The binding site on holo-[acyl-carrier-protein] synthase mixed greasy and charged chemistry. A binder had to cover a patch of aliphatic and aromatic side chains while accommodating the arginines and carboxylates around it. All structures and binding effects here were estimates from structure prediction, and none was measured.

Target sequence: MRPERAPGPATGRHPGPPGPRVLIGTDLVGTERVERLLDGRPELARRVFTERELAYCAGRTGRTHDHLAARFAAKEAVMKALGTGVSAGVDWTHIEVVNRRDGRPRLRLHGRAAELAHRRHLRQAEVSLTHTAGLALAHVVLVCAAGDDGTDPAP

Starting sequence of the 66-residue minibinder: DFEKLRKEAIKAAKQLLKLAKEGKVDKKAEKLAKRVYKELKSGKSSEEETKQMYNAIIIALVRAPN

A model of the two together, with the target as the first chain:
Amino acid sequence: MRPERAPGPATGRHPGPPGPRVLIGTDLVGTERVERLLDGRPELARRVFTERELAYCAGRTGRTHDHLAARFAAKEAVMKALGTGVSAGVDWTHIEVVNRRDGRPRLRLHGRAAELAHRRHLRQAEVSLTHTAGLALAHVVLVCAAGDDGTDPAP
Amino acid sequence: DFEKLRKEAIKAAKQLLKLAKEGKVDKKAEKLAKRVYKELKSGKSSEEETKQMYNAIIIALVRAPN
Repeated sequence: MRPERAPGPATGRHPGPPGPRVLIGTDLVGTERVERLLDGRPELARRVFTERELAYCAGRTGRTHDHLAARFAAKEAVMKALGTGVSAGVDWTHIEVVNRRDGRPRLRLHGRAAELAHRRHLRQAEVSLTHTAGLALAHVVLVCAAGDDGTDPAP
Repeated sequence: DFEKLRKEAIKAAKQLLKLAKEGKVDKKAEKLAKRVYKELKSGKSSEEETKQMYNAIIIALVRAPN
């Protein structure tokens, strides 16, 4: 006879879940390459960027393509952190950079990217953007809770 | 519009192929450009396959040189 509270094969208690998992993605994009890609191609711009992103970057007169390149890098960095890519049914517009009223960038996930993040138990997503000397850099940090049934996301 | 997507994907693949012929992209991007251009021109790819190939070409076009 086993006590109801004994550890072991009973379903009443098992080891606590592992601690939070941190996923990181970084990407570096050439700003001139993005400018050349988008030149004369508004349909392509709308495939990669949301209307909100395009409007924000257009307001950065003189540095529009620096800001667009940073957002491209952010989208790629998120996909790297999630272990996915556009080849896995994720669209670039599923990953949106929005700016708070204080100007800080924030991530919004939609569609397939949001589904993948949900499956990984995403709790917090942070992004940092910079551009200098013809390059745009994005760092993404995702904080995910561990799985409750002992199933962990594979790296 | 699916036909418009295919036409734009072919245009992008041609641009990547041009860069490859000029030696401005690595061998991996060159192989990608050749395969995707051929497959898009055949007209046999599904809408989802066409979208995926287009996205791969876009990434290759914006990647900074090494």

The binder laid helix 3 across the target's L37, L44, F72 and W92, while helix 1 met target R41 and E43. Each mutant was made from the running best, initially this starting design.

## K24R, E48D, K51R and I58E

Binder K24 and E48 grazed target R33 and G89, respectively. Binder K51 formed a salt bridge with target D91, and I58 rested on target L44, F72 and W92. The mutant was predicted to underperform the running best by far, gave no reliable pose and was dropped. Burying a carboxylate at position 58 was the likeliest cause, though it was never tested alone.

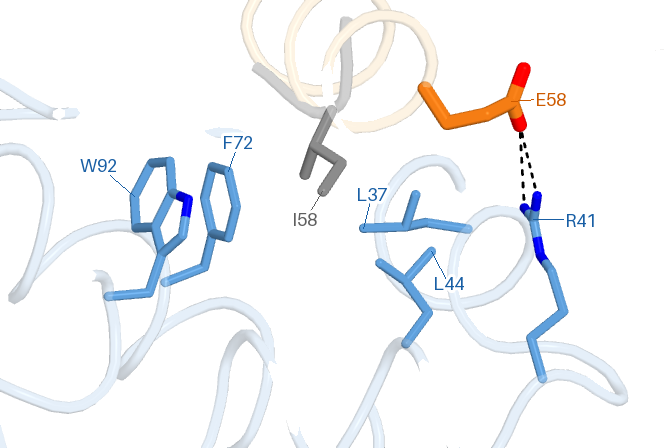
Binder I58E near target L44, F72 and W92, with the old side chain gray, the new one orange and target residues blue. Each close-up shows one of several predicted models, with close polar atoms joined by dashes; the text counts only contacts that most of the models share.

## I59R

Binder I59 lay against target E76 and W92. Versus the running best, this mutant was probably the stronger binder, and it was carried forward. R59 kept the W92 contact and added a salt bridge to E76, although binder Q52 lost its hold on target S87. Arginine apparently suited both neighbors, offering a long stem to the ring and a positive tip to the acid.

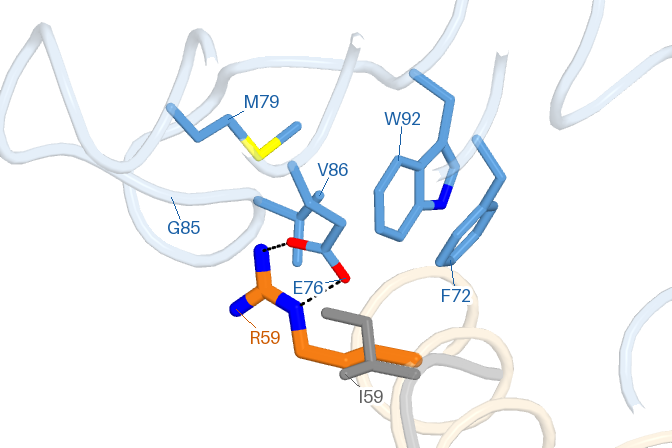
Binder I59R with target E76 and W92.

## Q15K, N55E, R59I and R63K

Binder Q15 hydrogen-bonded to target R41, and N55 to target R47, D91 and W92. Binder R59 paired with target E76, and R63 with target D27 and E76. Introduced into the running best, these mutations produced a large predicted loss in binding and were discarded. No dependable pose emerged. Reverting R59 presumably hurt, and K15 and E55 may have met like charges, but the effects could not be separated.

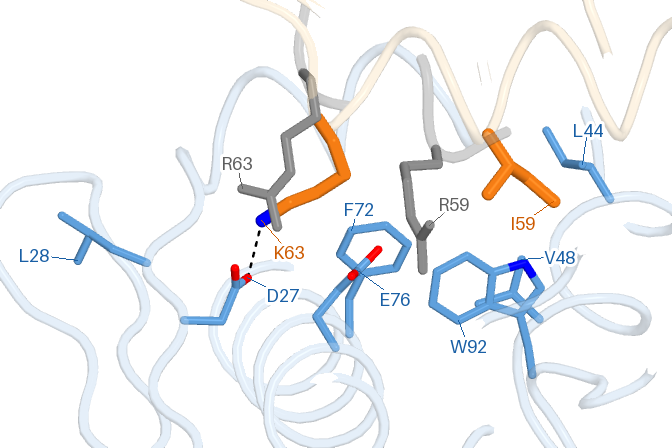
Binder R63K and R59I with target D27, E76 and W92.

## Q52L and N66E

Binder Q52 only brushed target V86, S87 and G89, and N66 brushed target R33 and R36. The modelled interface bound about as before, so the running best stayed. L52 remained peripheral, while E66 formed a salt bridge with target R36. An ion pair on the binder's exposed tail may have been worth little.

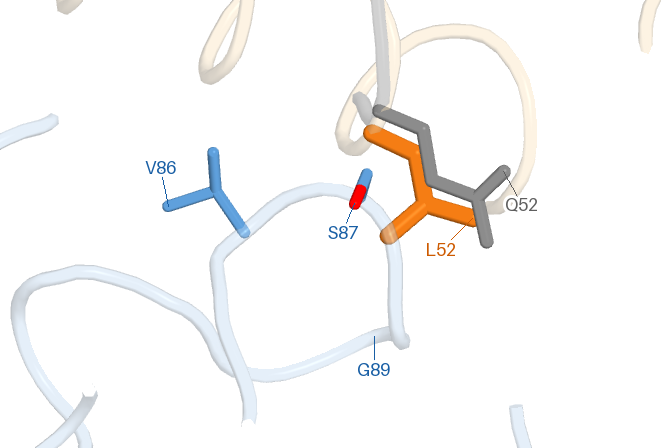
Binder Q52L with target V86, S87 and G89.

## I58A and V62A

Binder I58 now contacted target R47, V48 and W92, and V62 contacted target F72. Mutant and running best were predicted to bind about the same, and neither mutation was kept. A58 touched target L44, A62 still reached F72, and helix 1 rearranged its contacts. Small nonpolar residues seemed tolerable here, though the contacts did not explain why the lost bulk cost so little.

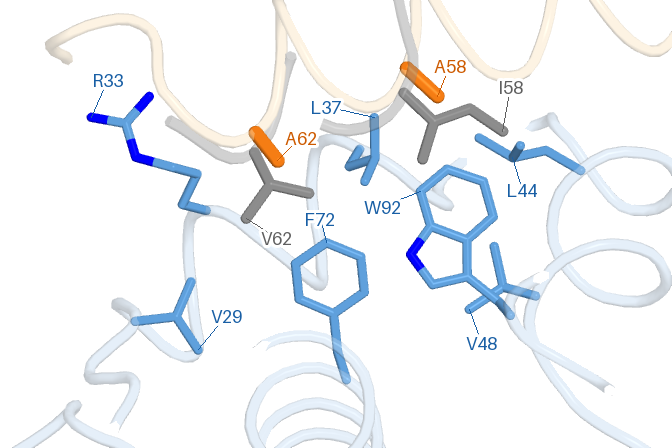
Binder I58A and V62A with target L44, F72 and W92.

## Q52N

Binder Q52 again started at the fringe of target V86, S87 and G89. The predicted outcome against the running best was a wash, and Q52 stayed. N52 skimmed V86 and G89, as leucine had, suggesting that this position contributed little.

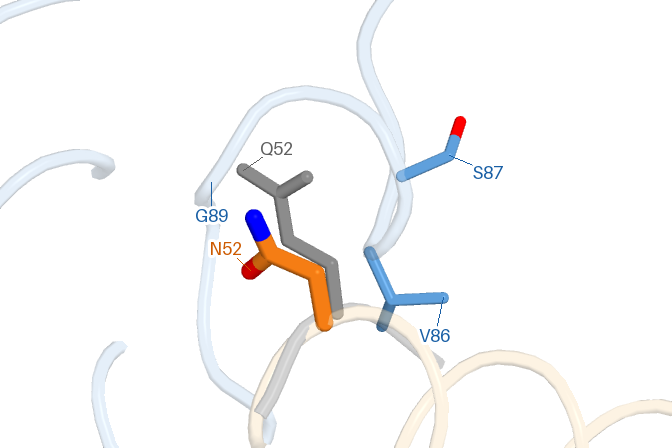
Binder Q52N with target V86, S87 and G89.

## A12G, Q52F, N55L and R59K

Binder A12 had no stable target contact, and Q52 was marginal. Binder N55 hydrogen-bonded to target R47, D91 and W92, while R59 engaged target E76 and W92. Predicted binding fell far below the running best, no credible pose was found, and the mutant was set aside. Glycine may have loosened helix 1, leucine could not make N55's hydrogen bonds, and lysine may have replaced arginine poorly. None was tested separately.

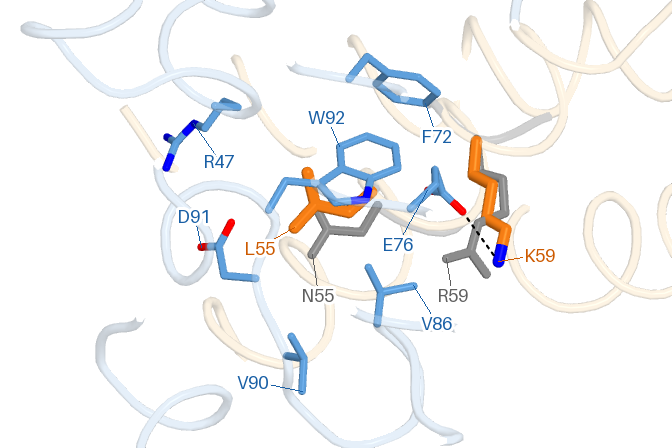
Binder N55L and R59K with target R47, E76, D91 and W92.

## Y54F and N55M

Binder Y54 leaned on target R47. Besides its hydrogen bonds, binder N55 packed against target V86 and W92. This mutant was probably a stronger binder than the running best and replaced it. The pose shifted, with F54 contacting target L44, R47 and W92, and M55 covering V86 and W92. Nonpolar packing around the tryptophan apparently outweighed the lost hydrogen bonds, although the credit could not be divided between the mutations.

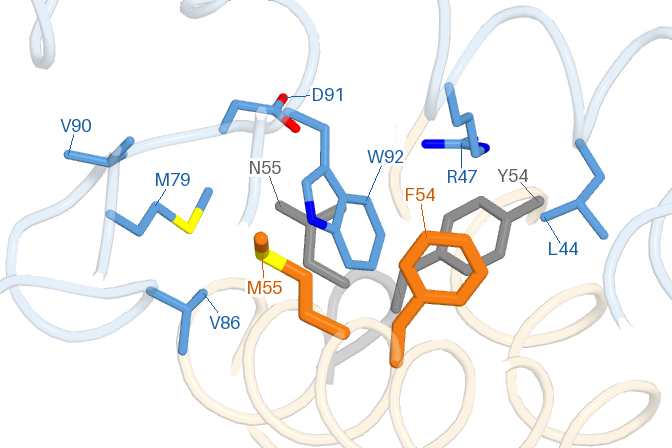
Binder N55M and Y54F with target L44, R47, V86 and W92.

## R63Y

In the shifted pose, binder R63 made only a backbone hydrogen bond to target R33. Introduced into the running best, R63Y produced a predicted gain in binding and was retained. Y63 hydrogen-bonded to target D27 and packed against D27, V29, F72 and E76, while the backbones of binder V62 and A64 engaged R33. Tyrosine plausibly fitted because this spot offered both a nonpolar surface for its ring and an acceptor for its hydroxyl.

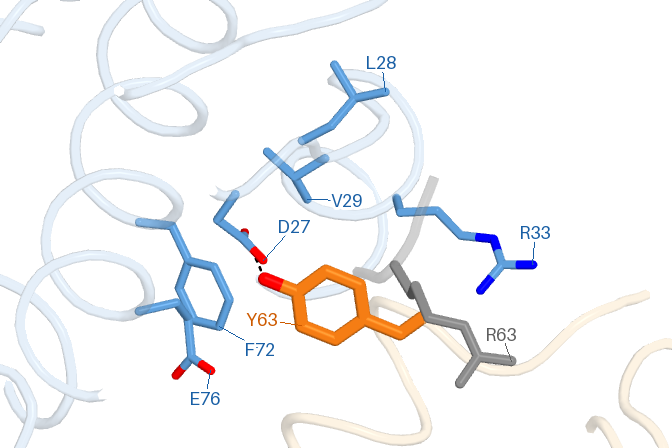
Binder R63Y with target D27, V29, F72 and E76.

## R59E

Binder R59 was salt-bridged to target E76. The mutant's modelled interface bound worse, so arginine stayed. E59 still touched E76 but now set one negative charge against another. Together with the earlier gain over isoleucine, this suggested that the position favored positive charge.

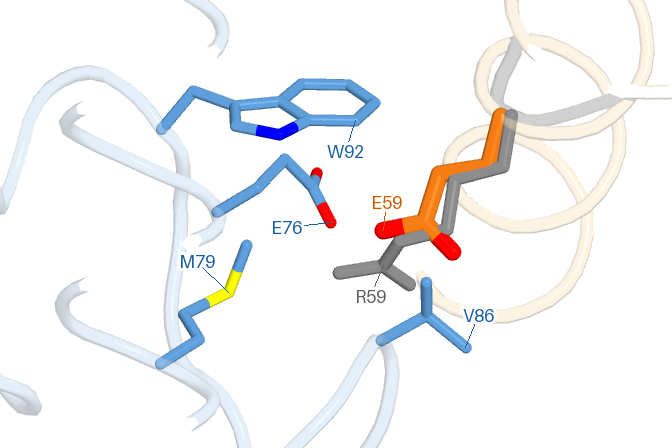
Binder R59E with target E76 and W92.

## K24R

Binder K24, in a loop, had no lasting target contact. Mutant and running best were expected to bind about equally, and the mutation was not adopted. R24 approached target R36, a like charge, with no evident benefit or penalty.

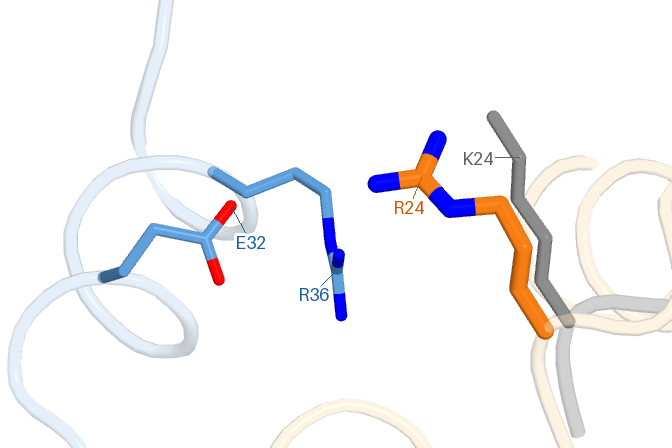
Binder K24R with target E32 and R36.

## E8Y and I58A

Binder E8 lay against target E43 despite their shared charge, and I58 contacted target L37, L44, F72 and W92. The predicted outcome was a large loss against the running best, and both mutations were rejected. Y8 hydrogen-bonded to E43, but A58 lost L44 and F72, and binder F54 and L61 also gave up packing contacts. I58A had been tolerated earlier alongside V62A, so either the newer pose depended more on isoleucine or tyrosine did much of the harm.

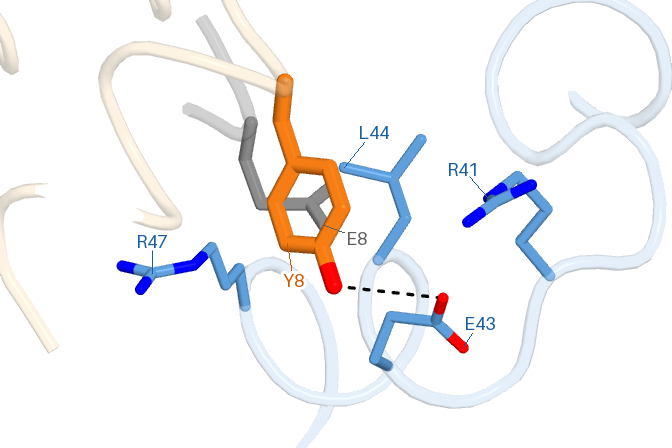
Binder E8Y with target R41, E43, L44 and R47.

## E8D and A64R

Binder E8 sat beside target E43, and the A64 backbone hydrogen-bonded to target R33. The mutant was predicted to underperform the running best and was dropped. D8 gained a salt bridge with target R47, but R64 brought positive charge close to target R33 and R36, and binder L61 lost its backbone bond to R33. Repulsion was a plausible cause, although E8D could not be cleared.

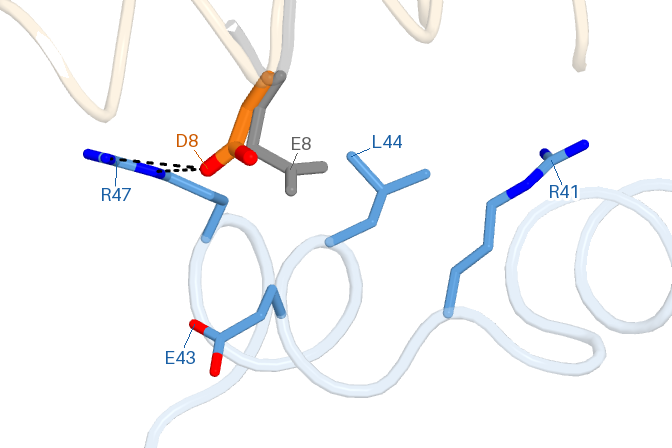
Binder E8D with target E43 and R47.

## L19W and A64W

Binder L19 grazed target R36, and A64 held target R33 through its backbone. The mutant was probably about as good a binder as the running best, which stayed. W19 settled against R36, and W64 simply kept the backbone bond. Extra aromatic bulk at this edge seemed to add little.

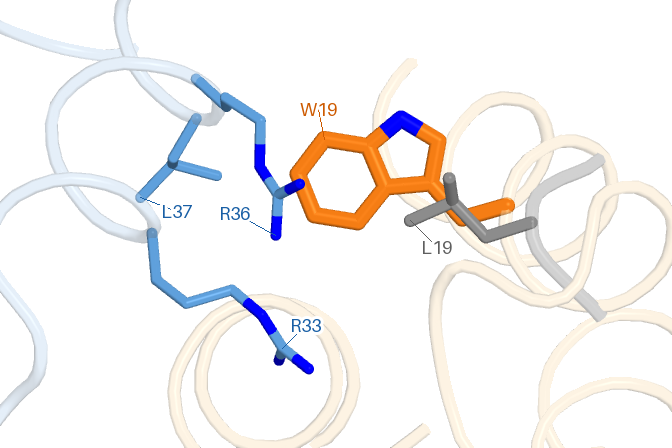
Binder L19W with target R33, R36 and L37.

## K51E and F54T

Binder K51 paired with target D91, and F54 lay on target R47 and W92. Together the mutations produced no net change in predicted binding and were not kept. T54 made only slight contact with target L44, but E51 found a salt bridge with target R47, and helix 1 added packing on target R41 and E43. These gains may have offset the missing ring.

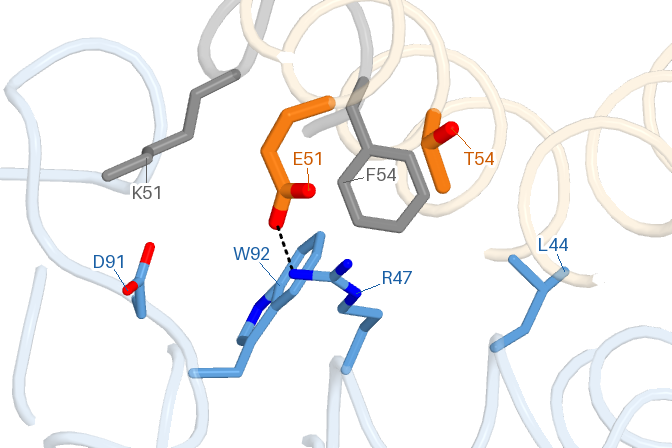
Binder F54T and K51E with target L44, R47, D91 and W92.

## K11V

Binder K11 made a glancing contact with target R41. The modelled interface bound no differently to speak of, and lysine stayed. V11 had no persistent target contact, while binder E8 gained a salt bridge with target R47. Position 11 was probably too peripheral to matter much.

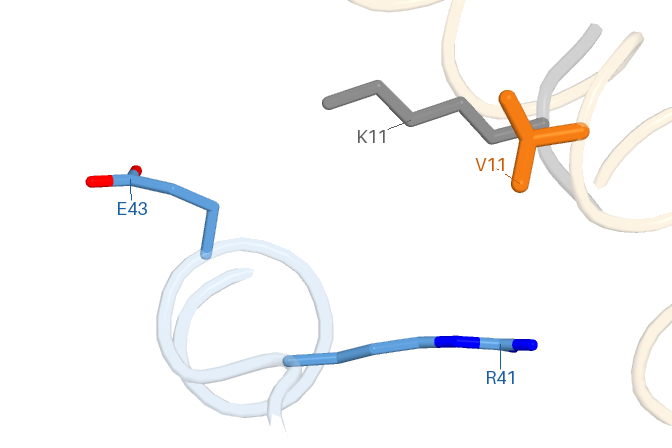
Binder K11V with target R41 and E43.

## K4E, L19E, K24R and E47L

Binder K4 grazed target R47, and L19 grazed target R36. Binder K24 and E47 had no regular target partners. The mutant was predicted to bind tighter than the running best and took its place. E19 formed a salt bridge with R36, and R24 packed against the same arginine despite their like charges. E4 stayed marginal, and L47 stayed off the interface. Since K24R alone had been neutral, the E19 pairing was an attractive explanation, but it was not isolated.

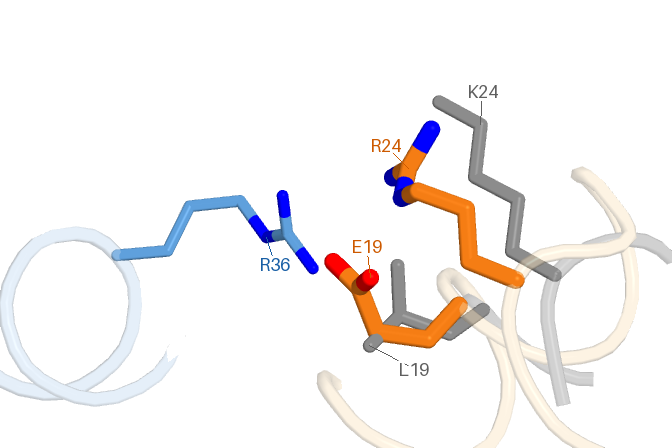
Binder K24R and L19E with target R36.

## The resulting design

The best design overall carried K4E, L19E, K24R, E47L, Y54F, N55M, I59R and R63Y. It was predicted to bind far better than the start, with a confidently modelled interface.

Final sequence: DFEELRKEAIKAAKQLLKEAKEGRVDKKAEKLAKRVYKELKSGKSSLEETKQMFMAIIRALVYAPN

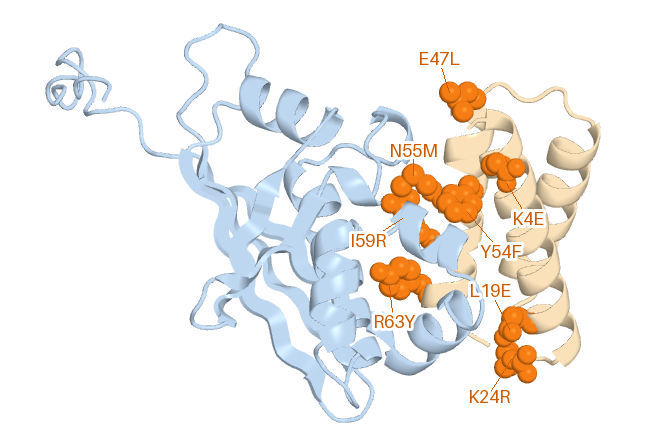
The final complex, with the target pale blue, the binder pale orange and side chains that differ from the start as orange spheres.

## What the target wanted

The predictions favored a largely nonpolar face on helix 3. Binder F54, M55 and I58 surrounded target W92, while I58, L61 and V62 covered target L37, L44 and F72, although smaller residues at 54, 58 and 62 were sometimes tolerated. The clearest individual preferences were arginine at binder 59, for target E76 and W92, and tyrosine at binder 63, for target D27, V29 and F72.

At the rim, the favored design held target R33 with backbone hydrogen bonds, R41 with binder Q15 and R36 with an acid at binder 19. Binder positions 11 and 52 appeared permissive. The predictions argued against an acid at binder 59 and, less certainly because other mutations were present, against a buried charge at 58, arginine at 64, or combining tyrosine at 8 with alanine at 58.